# Design review: a minibinder for a DUF6250 domain-containing protein

The target is a DUF6250 domain-containing protein from Flavobacteriaceae.

Target sequence: MIHFKNSSRIVLLLVSTFFFISCETSTKVLYADDFDKNLDNWVVEQMEDGFVEINNKQLEISQENGAVVWFKHKLQTPVTIEYNITVVDKGGKHDRVADMNCFWMANDPANSDFFKNSELRGGVFSNYFPLSLYYVGYGGHNNTKTRFRKHFGNGERPLKPEHDIENPKFQIIANTANHIKIVVTENSTQYFCNNNLVYNIEDENLYRSGYFGFRSYKNHLLIDTFNITKP

Starting binder sequence: MSEKELLRRARKEQRKKINIIINKLYQELDEVEAEMYKVAAEKPSGATEARMAELKARRALILELIKELLKMNKESFKLDS

Co-folded model of the target and the binder:
Amino acid sequence: MIHFKNSSRIVLLLVSTFFFISCETSTKVLYADDFDKNLDNWVVEQMEDGFVEINNKQLEISQENGAVVWFKHKLQTPVTIEYNITVVDKGGKHDRVADMNCFWMANDPANSDFFKNSELRGGVFSNYFPLSLYYVGYGGHNNTKTRFRKHFGNGERPLKPEHDIENPKFQIIANTANHIKIVVTENSTQYFCNNNLVYNIEDENLYRSGYFGFRSYKNHLLIDTFNITKP
Amino acid sequence: MSEKELLRRARKEQRKKINIIINKLYQELDEVEAEMYKVAAEKPSGATEARMAELKARRALILELIKELLKMNKESFKLDS
């Protein structure tokens, strides 16, 4: 994105050879998925006993154990990721109010082809710890904790005390759409839920490119209105 | 059931048991790192420096164990590919 400022009032008054430098902040949609056709934009890594399907114009994930559903296009900062997600609690087989999770800016230090190891990862959570990425576990520990971790790509994934939140304000609201917004800029990333800022991370070594994925664990998720934008 | 299929099933079960151990090691790692944050917030002293050194050594060992177990699972998976 090229930042420029609108012409100054002085430029208008001079009627001269000054040329305008303006900062354009208009949002541009890079990718969108309304989940109305197929999963061709996504790579599914899942453990047995569950499904990842399109039903009623939503991505529906229902899992006995773990799954990760990756958007197949690599993202570049600056970028904003948005979607609606419902954690279903209606007495279904896999219904559980917990673990509204995601990864963003993910890379595999062992492989430049990120999807070469999709089968090995297979939805098993510890197989994702060697990736470099940002993680939010929203409503973990049966909807009592919300956590952020930076995964360093070497198995390290520290949990800073200020990122381990036990606050009812940042717990899952079941059976309703929760709006998620993730902003990634040059030196920072933010995670919003229902327009509330949950994490504001400044990182001198920010991951500037990578993949986005939904993470399901023993739950039932409905996802819609997926958009990737740039400012 | 063929010998090949029996080996494949046995290796899959081995990987499952290894994953249980890896998960326990990550839980221990979280506990060690949480203690390191607490010690780092205390007033510096000879005692806090000694405690931090012990915690760092413990953390390094846990990370090395996790690394070796992940390697074992990767090699086990390749044999079934």

Nothing here is measured in a lab: the structures and the effects of mutations are all computed predictions.

## Design 1: L7→K, R58→E

The binder's L7 sits in helix 1 and its R58 in helix 2, and neither keeps up a contact with the target. With both mutated, the design comes out ahead of the starting binder in the prediction. K7 and E58 also stay clear of the target, so the contacts do not explain the gain. Both mutations carry forward.

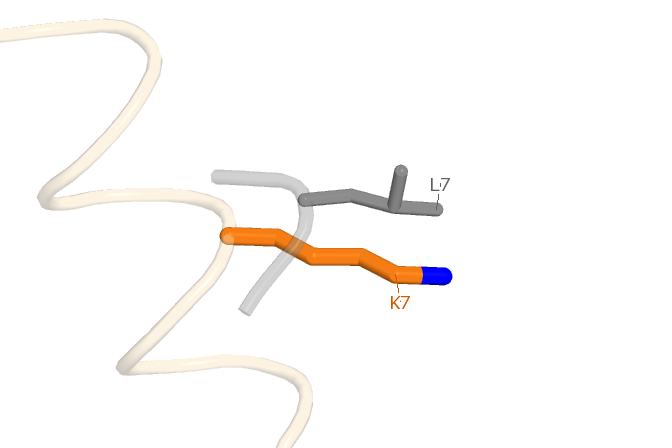
L7→K, with no target residue near enough to draw; close-ups show old side chains in gray, new ones in orange and target residues in blue. The close-ups each come from a single predicted structure, whose polar contacts are dashed; the discussion ignores those that don't recur across predictions.

## Design 2: N19→D, L63→V

N19 in helix 1 grazes the target's V124 and S126, while L63 in helix 2 rests against the target's E156. The predicted effect is strongly negative relative to the best design so far, and both mutations are dropped.

D19 now lies against target V124, and binder I22 meets target S126. However, V63 has no lasting partner, and binder Y26 loses its contact with target R157. Valine may be too short to reach E156, though its share of the loss cannot be separated from that of D19.

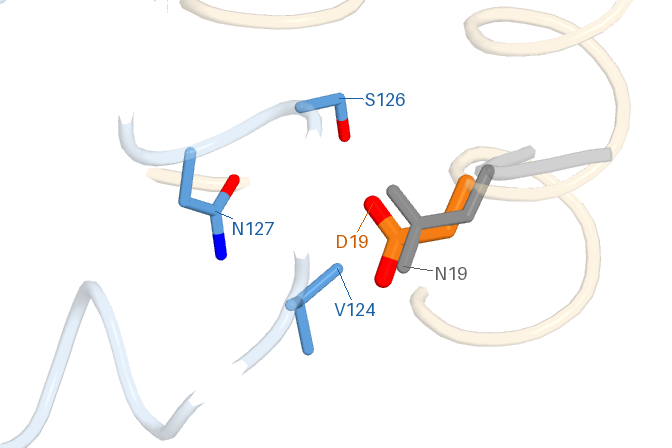
N19→D beside the target's V124, S126 and N127.

## Design 3: K12→H, R59→N

Both original residues form salt bridges, K12 in helix 1 with target E48 and R59 in helix 2 with target E156. This design falls far behind design 1 in the prediction. Neither H12 nor N59 holds on to the target. The shorter side chains probably cannot reach the glutamates, but the pair does not reveal which lost contact matters.

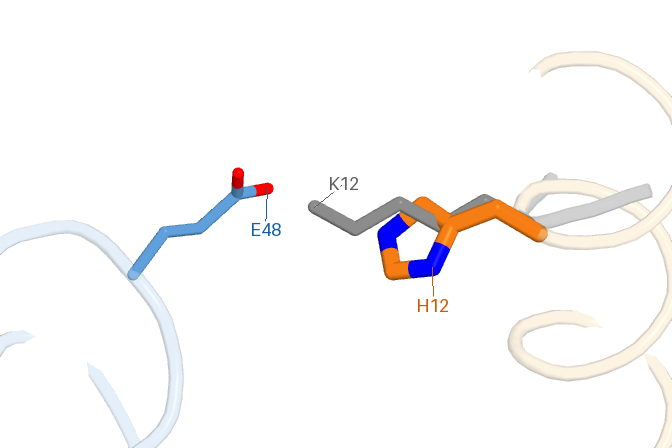
K12→H with the target's E48.

## Design 4: Y26→I, Y37→M

Two tyrosines in helix 1 change. Y26 lies against the target's F129 and R157 and hydrogen-bonds to its G155 backbone, while Y37 rests on the target's K160 and P161. The prediction puts the result far behind the best design so far. The binder can no longer be placed reliably, so no new contacts can be read. Losing broad aromatic faces and the Y26 hydroxyl is a plausible cause.

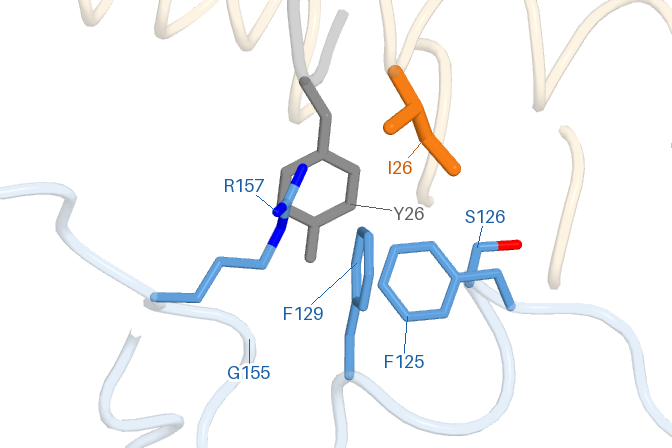
Y26→I among the target's F125, S126, F129, G155 and R157.

## Design 5: Y37→H, R59→L, F77→M

Y37 contacts the target's K160 and P161, R59 pairs with its E156, and F77, late in helix 2, leans on its E119 and L120. Against design 1, the predicted effect is large and negative. Where the binder sits becomes uncertain. Histidine offers a smaller ring, leucine cannot hydrogen-bond to glutamate through its side chain, and methionine is more flexible than phenylalanine, so any of the three could contribute.

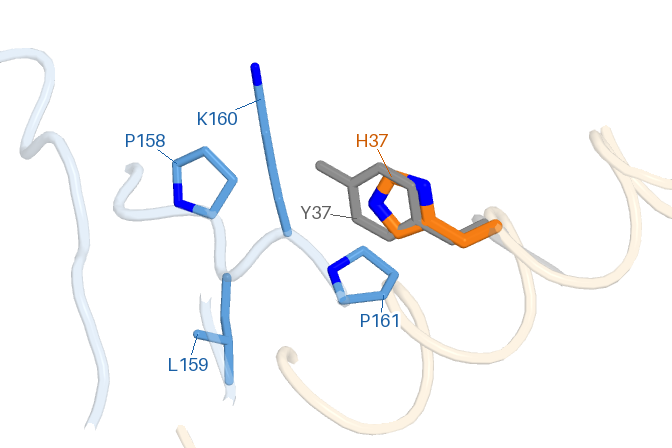
Y37→H near target residues P158 to P161, with the variant laid onto the earlier design's pose.

## Design 6: I22→V, F77→Y

I22 in helix 1 only brushes target S126, and F77 sits against target E119 and L120. The mutations remove a methyl group from one and add a hydroxyl to the other. The design comes out far behind the best design so far in the prediction, with no dependable placement on the target. The hydroxyl may be hard to accommodate near L120, or I22 may give support that its light contact understates.

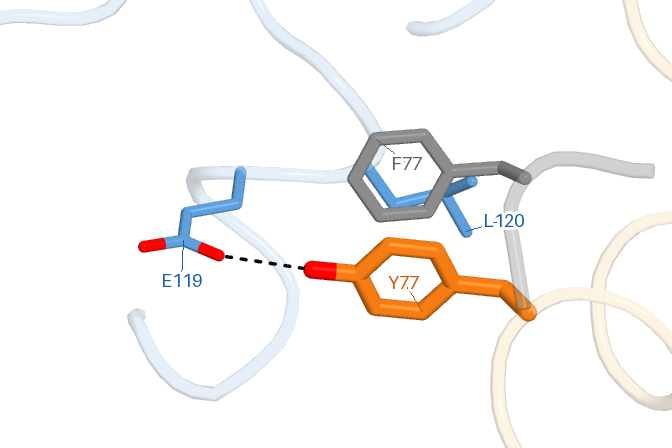
F77→Y next to the target's E119 and L120.

## Design 7: K12→L, N23→S, Y26→L

All three positions lie in helix 1. K12 pairs with target E48, N23 lightly touches target S126, and Y26 engages target F129, R157 and the G155 backbone. A strongly negative predicted effect leaves design 1 in place. The modelled complex is too uncertain to show new contacts. Leucine, like isoleucine in design 4, lacks the ring and hydroxyl of Y26, which suggests that hydrophobicity alone is insufficient there, although the other mutations may also cost something.

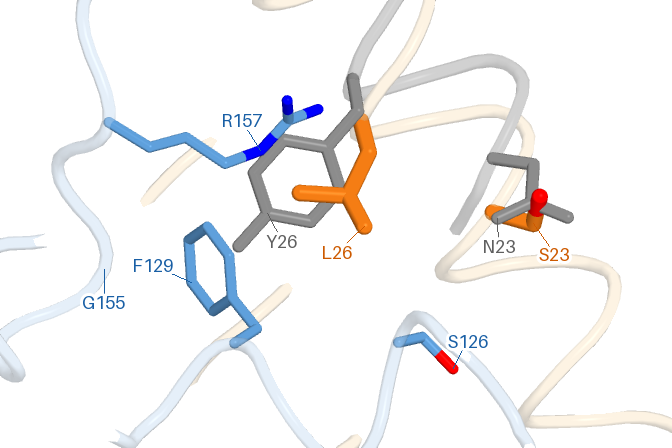
Y26→L and N23→S with the target's S126, F129, G155 and R157.

## Design 8: N19→D, Y37→H

Two earlier mutations are combined, at N19, which skims target V124 and S126, and at Y37, which covers target K160 and P161. In the prediction, this design lands far behind the best design so far.

D19 hydrogen-bonds to target S126. H37 hydrogen-bonds to the backbone of target L159 and keeps P161, but no longer covers K160. The bridge from binder K12 to target E48 also disappears. The new hydrogen bonds apparently do not make up for what is lost, perhaps including tyrosine's larger surface.

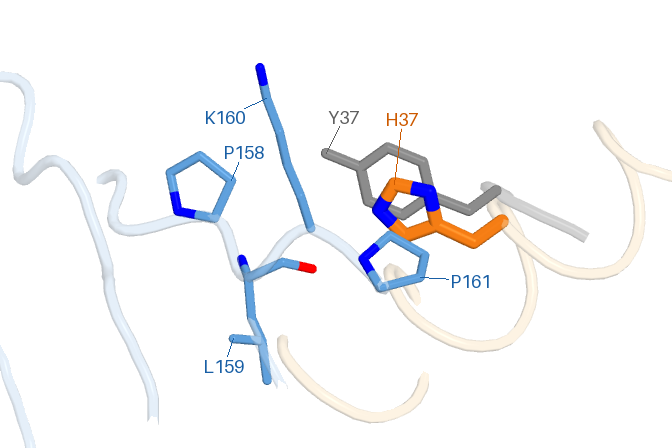
Y37→H alongside the target's P158, L159, K160 and P161.

## Design 9: N19→T, D30→Y

N19 has only glancing contact with target V124 and S126, whereas D30, further along helix 1, forms a salt bridge with target R149. The predicted effect is sharply negative compared with design 1, and the binder finds no clear position. A bulky neutral ring may fit poorly where a small carboxylate faces a basic patch of the target, but T19 cannot be ruled out.

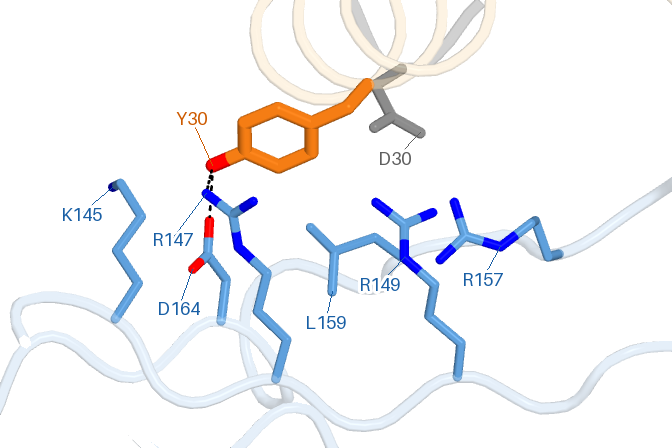
D30→Y amid the target's K145, R147, R149, R157, L159 and D164.

## Design 10: K12→F, Y37→D

These mutations replace K12, the partner of target E48, and Y37, which lies over target K160 and P161. The design ends up far behind the best design so far in the prediction. No trustworthy arrangement of the complex emerges. Aspartate is small and charged, and is probably a poor substitute for a ring against proline. Phenylalanine at position 12 also cannot form a salt bridge.

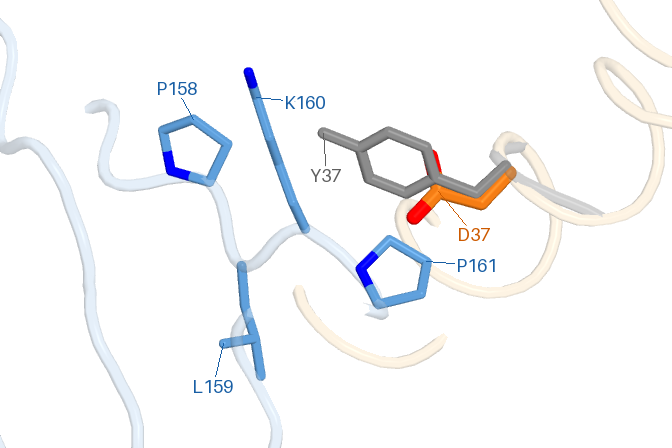
Y37→D near target residues P158 to P161, with the variant superimposed on the earlier design's pose.

## Design 11: Y26→L, E33→D

Y26 contacts the target's F129, R157 and G155, and E33, also in helix 1, just reaches the target's P158 and L159. Relative to design 1, the predicted effect is heavily negative. The binder's placement is again unresolved. Every design so far that replaces Y26 ends this way, which points to a need for the tyrosine, though each carries another change, here a shorter acid at position 33.

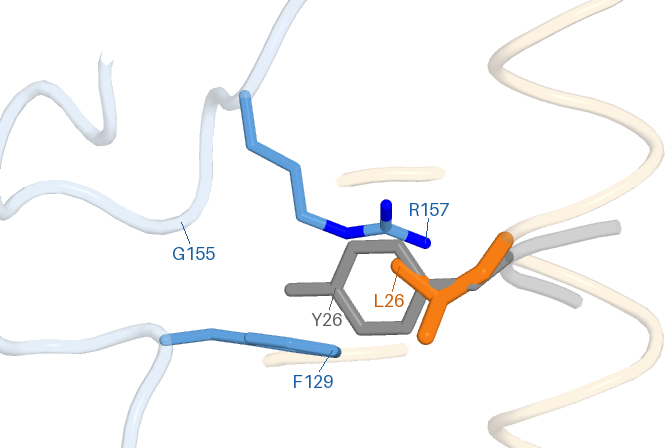
Y26→L with the target's F129, G155 and R157.

## Design 12: R59→V, F77→P

In helix 2, R59 bridges to target E156 and F77 rests on target E119 and L120. The prediction places this design far behind the best design so far and gives no reliable view of its contacts. Valine is probably too short to reach E156. Proline removes the aromatic ring and, lacking a backbone NH, may also disturb the end of the helix.

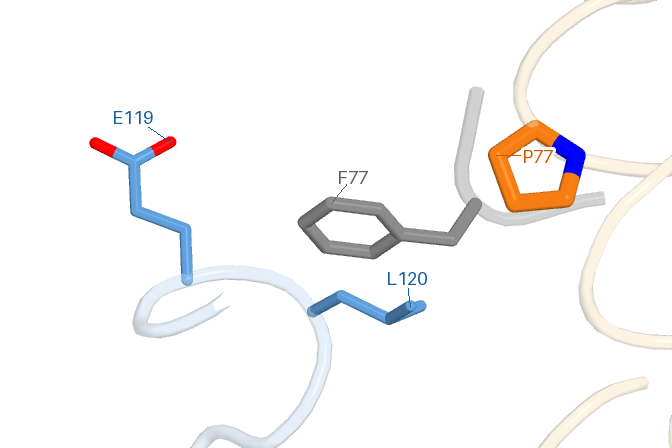
F77→P by the target's E119 and L120, with the variant laid onto the earlier design's pose.

## Design 13: N19→E, R59→Y, S81→Q

N19 brushes target V124 and S126, R59 pairs with target E156, and S81, in the binder's terminal loop, has no regular partner. The predicted effect is positive, so this design replaces design 1 and all three mutations carry forward.

E19 settles against V124, Y59 both lies against E156 and hydrogen-bonds to it, and Q81 grazes target E119. Elsewhere, binder E33 now meets target P158 and hydrogen-bonds to the L159 backbone, and binder L63 adds target G155. Position 59 can thus do without a positive charge. Reach combined with a hydrogen-bond donor may be what counts, since arginine and tyrosine offer that combination while asparagine, leucine and valine do not. Still, the gain cannot be assigned to any single mutation.

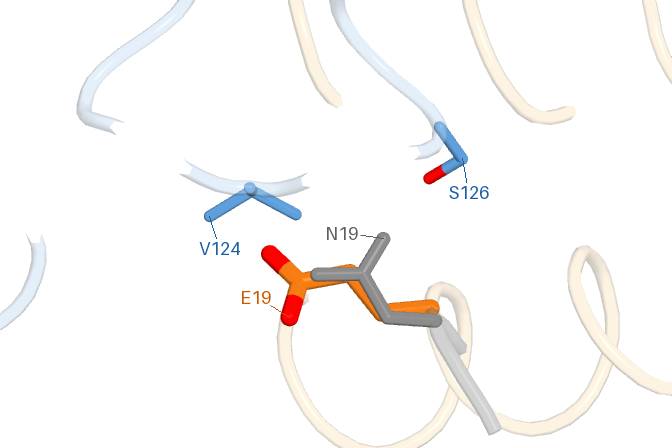
N19→E beside the target's V124 and S126.

## Design 14: L65→K, L70→F

Both leucines are in helix 2. L65 makes no sustained contact, and L70 sits at the edge of the target's S126, N127 and P130. This design comes out ahead of design 13 in the prediction and becomes the best design so far, keeping both mutations.

F70 presses against S126 and P130, while K65 stays off the target. Binder E19 gains a hydrogen bond to target N127, Y37 extends to target L159, and K67 meets target N154. The larger ring plausibly fills space that leucine leaves open, though K65 could help indirectly. The gain comes despite the loss of the salt bridges from K12 to target E48 and from D30 to target R149, and of binder K74's contact with target L120, so those pairings appear dispensable here.

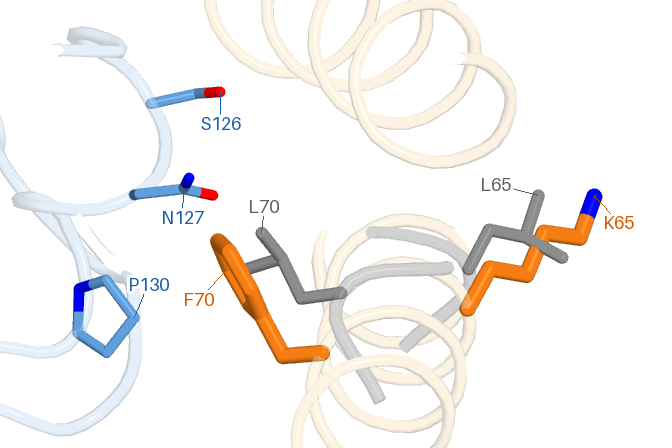
L70→F and L65→K, with the target's S126, N127 and P130.

## Design 15: K67→S, F70→E, Q81→M

K67 lies against target N154, F70 covers target S126 and P130, and Q81 faintly touches target E119. Compared with design 14, the predicted effect is strongly negative, and the mutations are discarded. The binder has no well-defined position. A carboxylate is probably ill suited to the proline surface that the ring covers, and serine may fall short of N154.

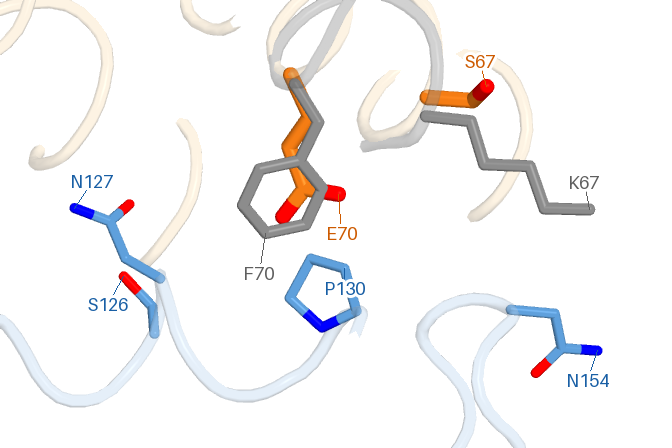
F70→E and K67→S near the target's S126, N127, P130 and N154, with the variant laid onto the earlier design's pose.

## Design 16: D30→Q, L63→Y

In the best design so far, D30 forms a salt bridge with target R157, and L63 sits against target G155 and E156. The mutated design comes out far behind in the prediction and is not kept.

The binder adopts a different pose, with Q30 against target P109 and A110, and Y63 against target K116 and N117, hydrogen-bonding to the latter. Removing the charge at position 30, crowding position 63, or both may disfavor the earlier arrangement.

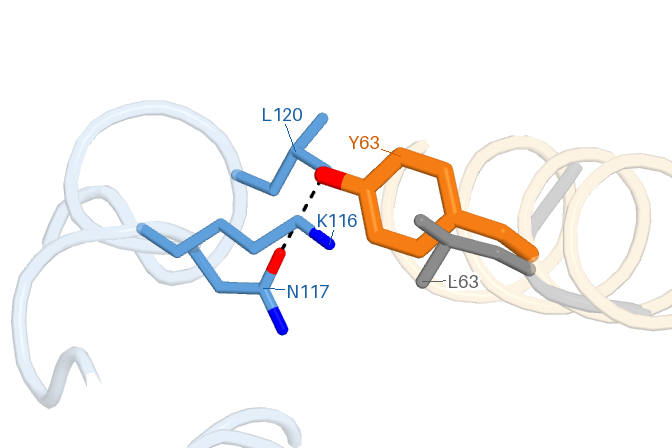
L63→Y with the target's K116, N117 and L120, with the old binder laid onto the new pose.

## The final design

Design 14 is the best overall, far ahead of the starting binder in the prediction and with a confidently modelled interface. It carries L7→K, N19→E, R58→E, R59→Y, L65→K, L70→F and S81→Q.

Final binder sequence: MSEKELKRRARKEQRKKIEIIINKLYQELDEVEAEMYKVAAEKPSGATEARMAELKAEYALILEKIKELFKMNKESFKLDQ

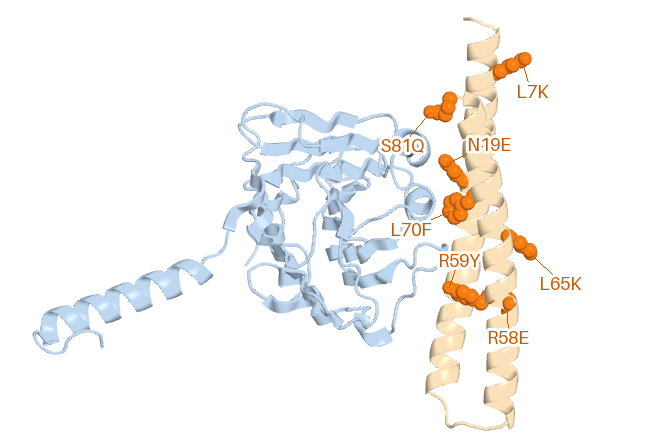
The whole final complex, with the target in pale blue, the binder in pale orange and side chains that differ from the start as orange spheres.

## What this target wants from a binder

The predictions favor aromatic side chains laid against the target's N154 to P161 stretch and its patch from E119 to P130. Because every design changes several residues, the preferences at single positions are inferences.

In helix 1, they favor Y26 against target F129 with a hydrogen bond to the G155 backbone, and Y37 over target L159 to P161. Acidic residues complete this face: E19 at target V124 and N127, D30 paired with target R157, and E33 at target P158 and the L159 backbone.

In helix 2, they favor a long hydrogen-bond donor such as Y59 at target E156, L63 at target G155 and E156, and K67 at target N154. Phenylalanines suit position 70, against target S126 and P130, and position 77, against target E119 and L120.

The predictions disfavor designs that replace Y26, Y37 or F77, even conservatively, shorten position 59, neutralize D30, swap L63 for valine or tyrosine, or put an acid in place of a ring that covers a target proline. Individual salt bridges appear more negotiable than the aromatic contacts, and a new hydrogen bond alone is no sign of stronger predicted binding.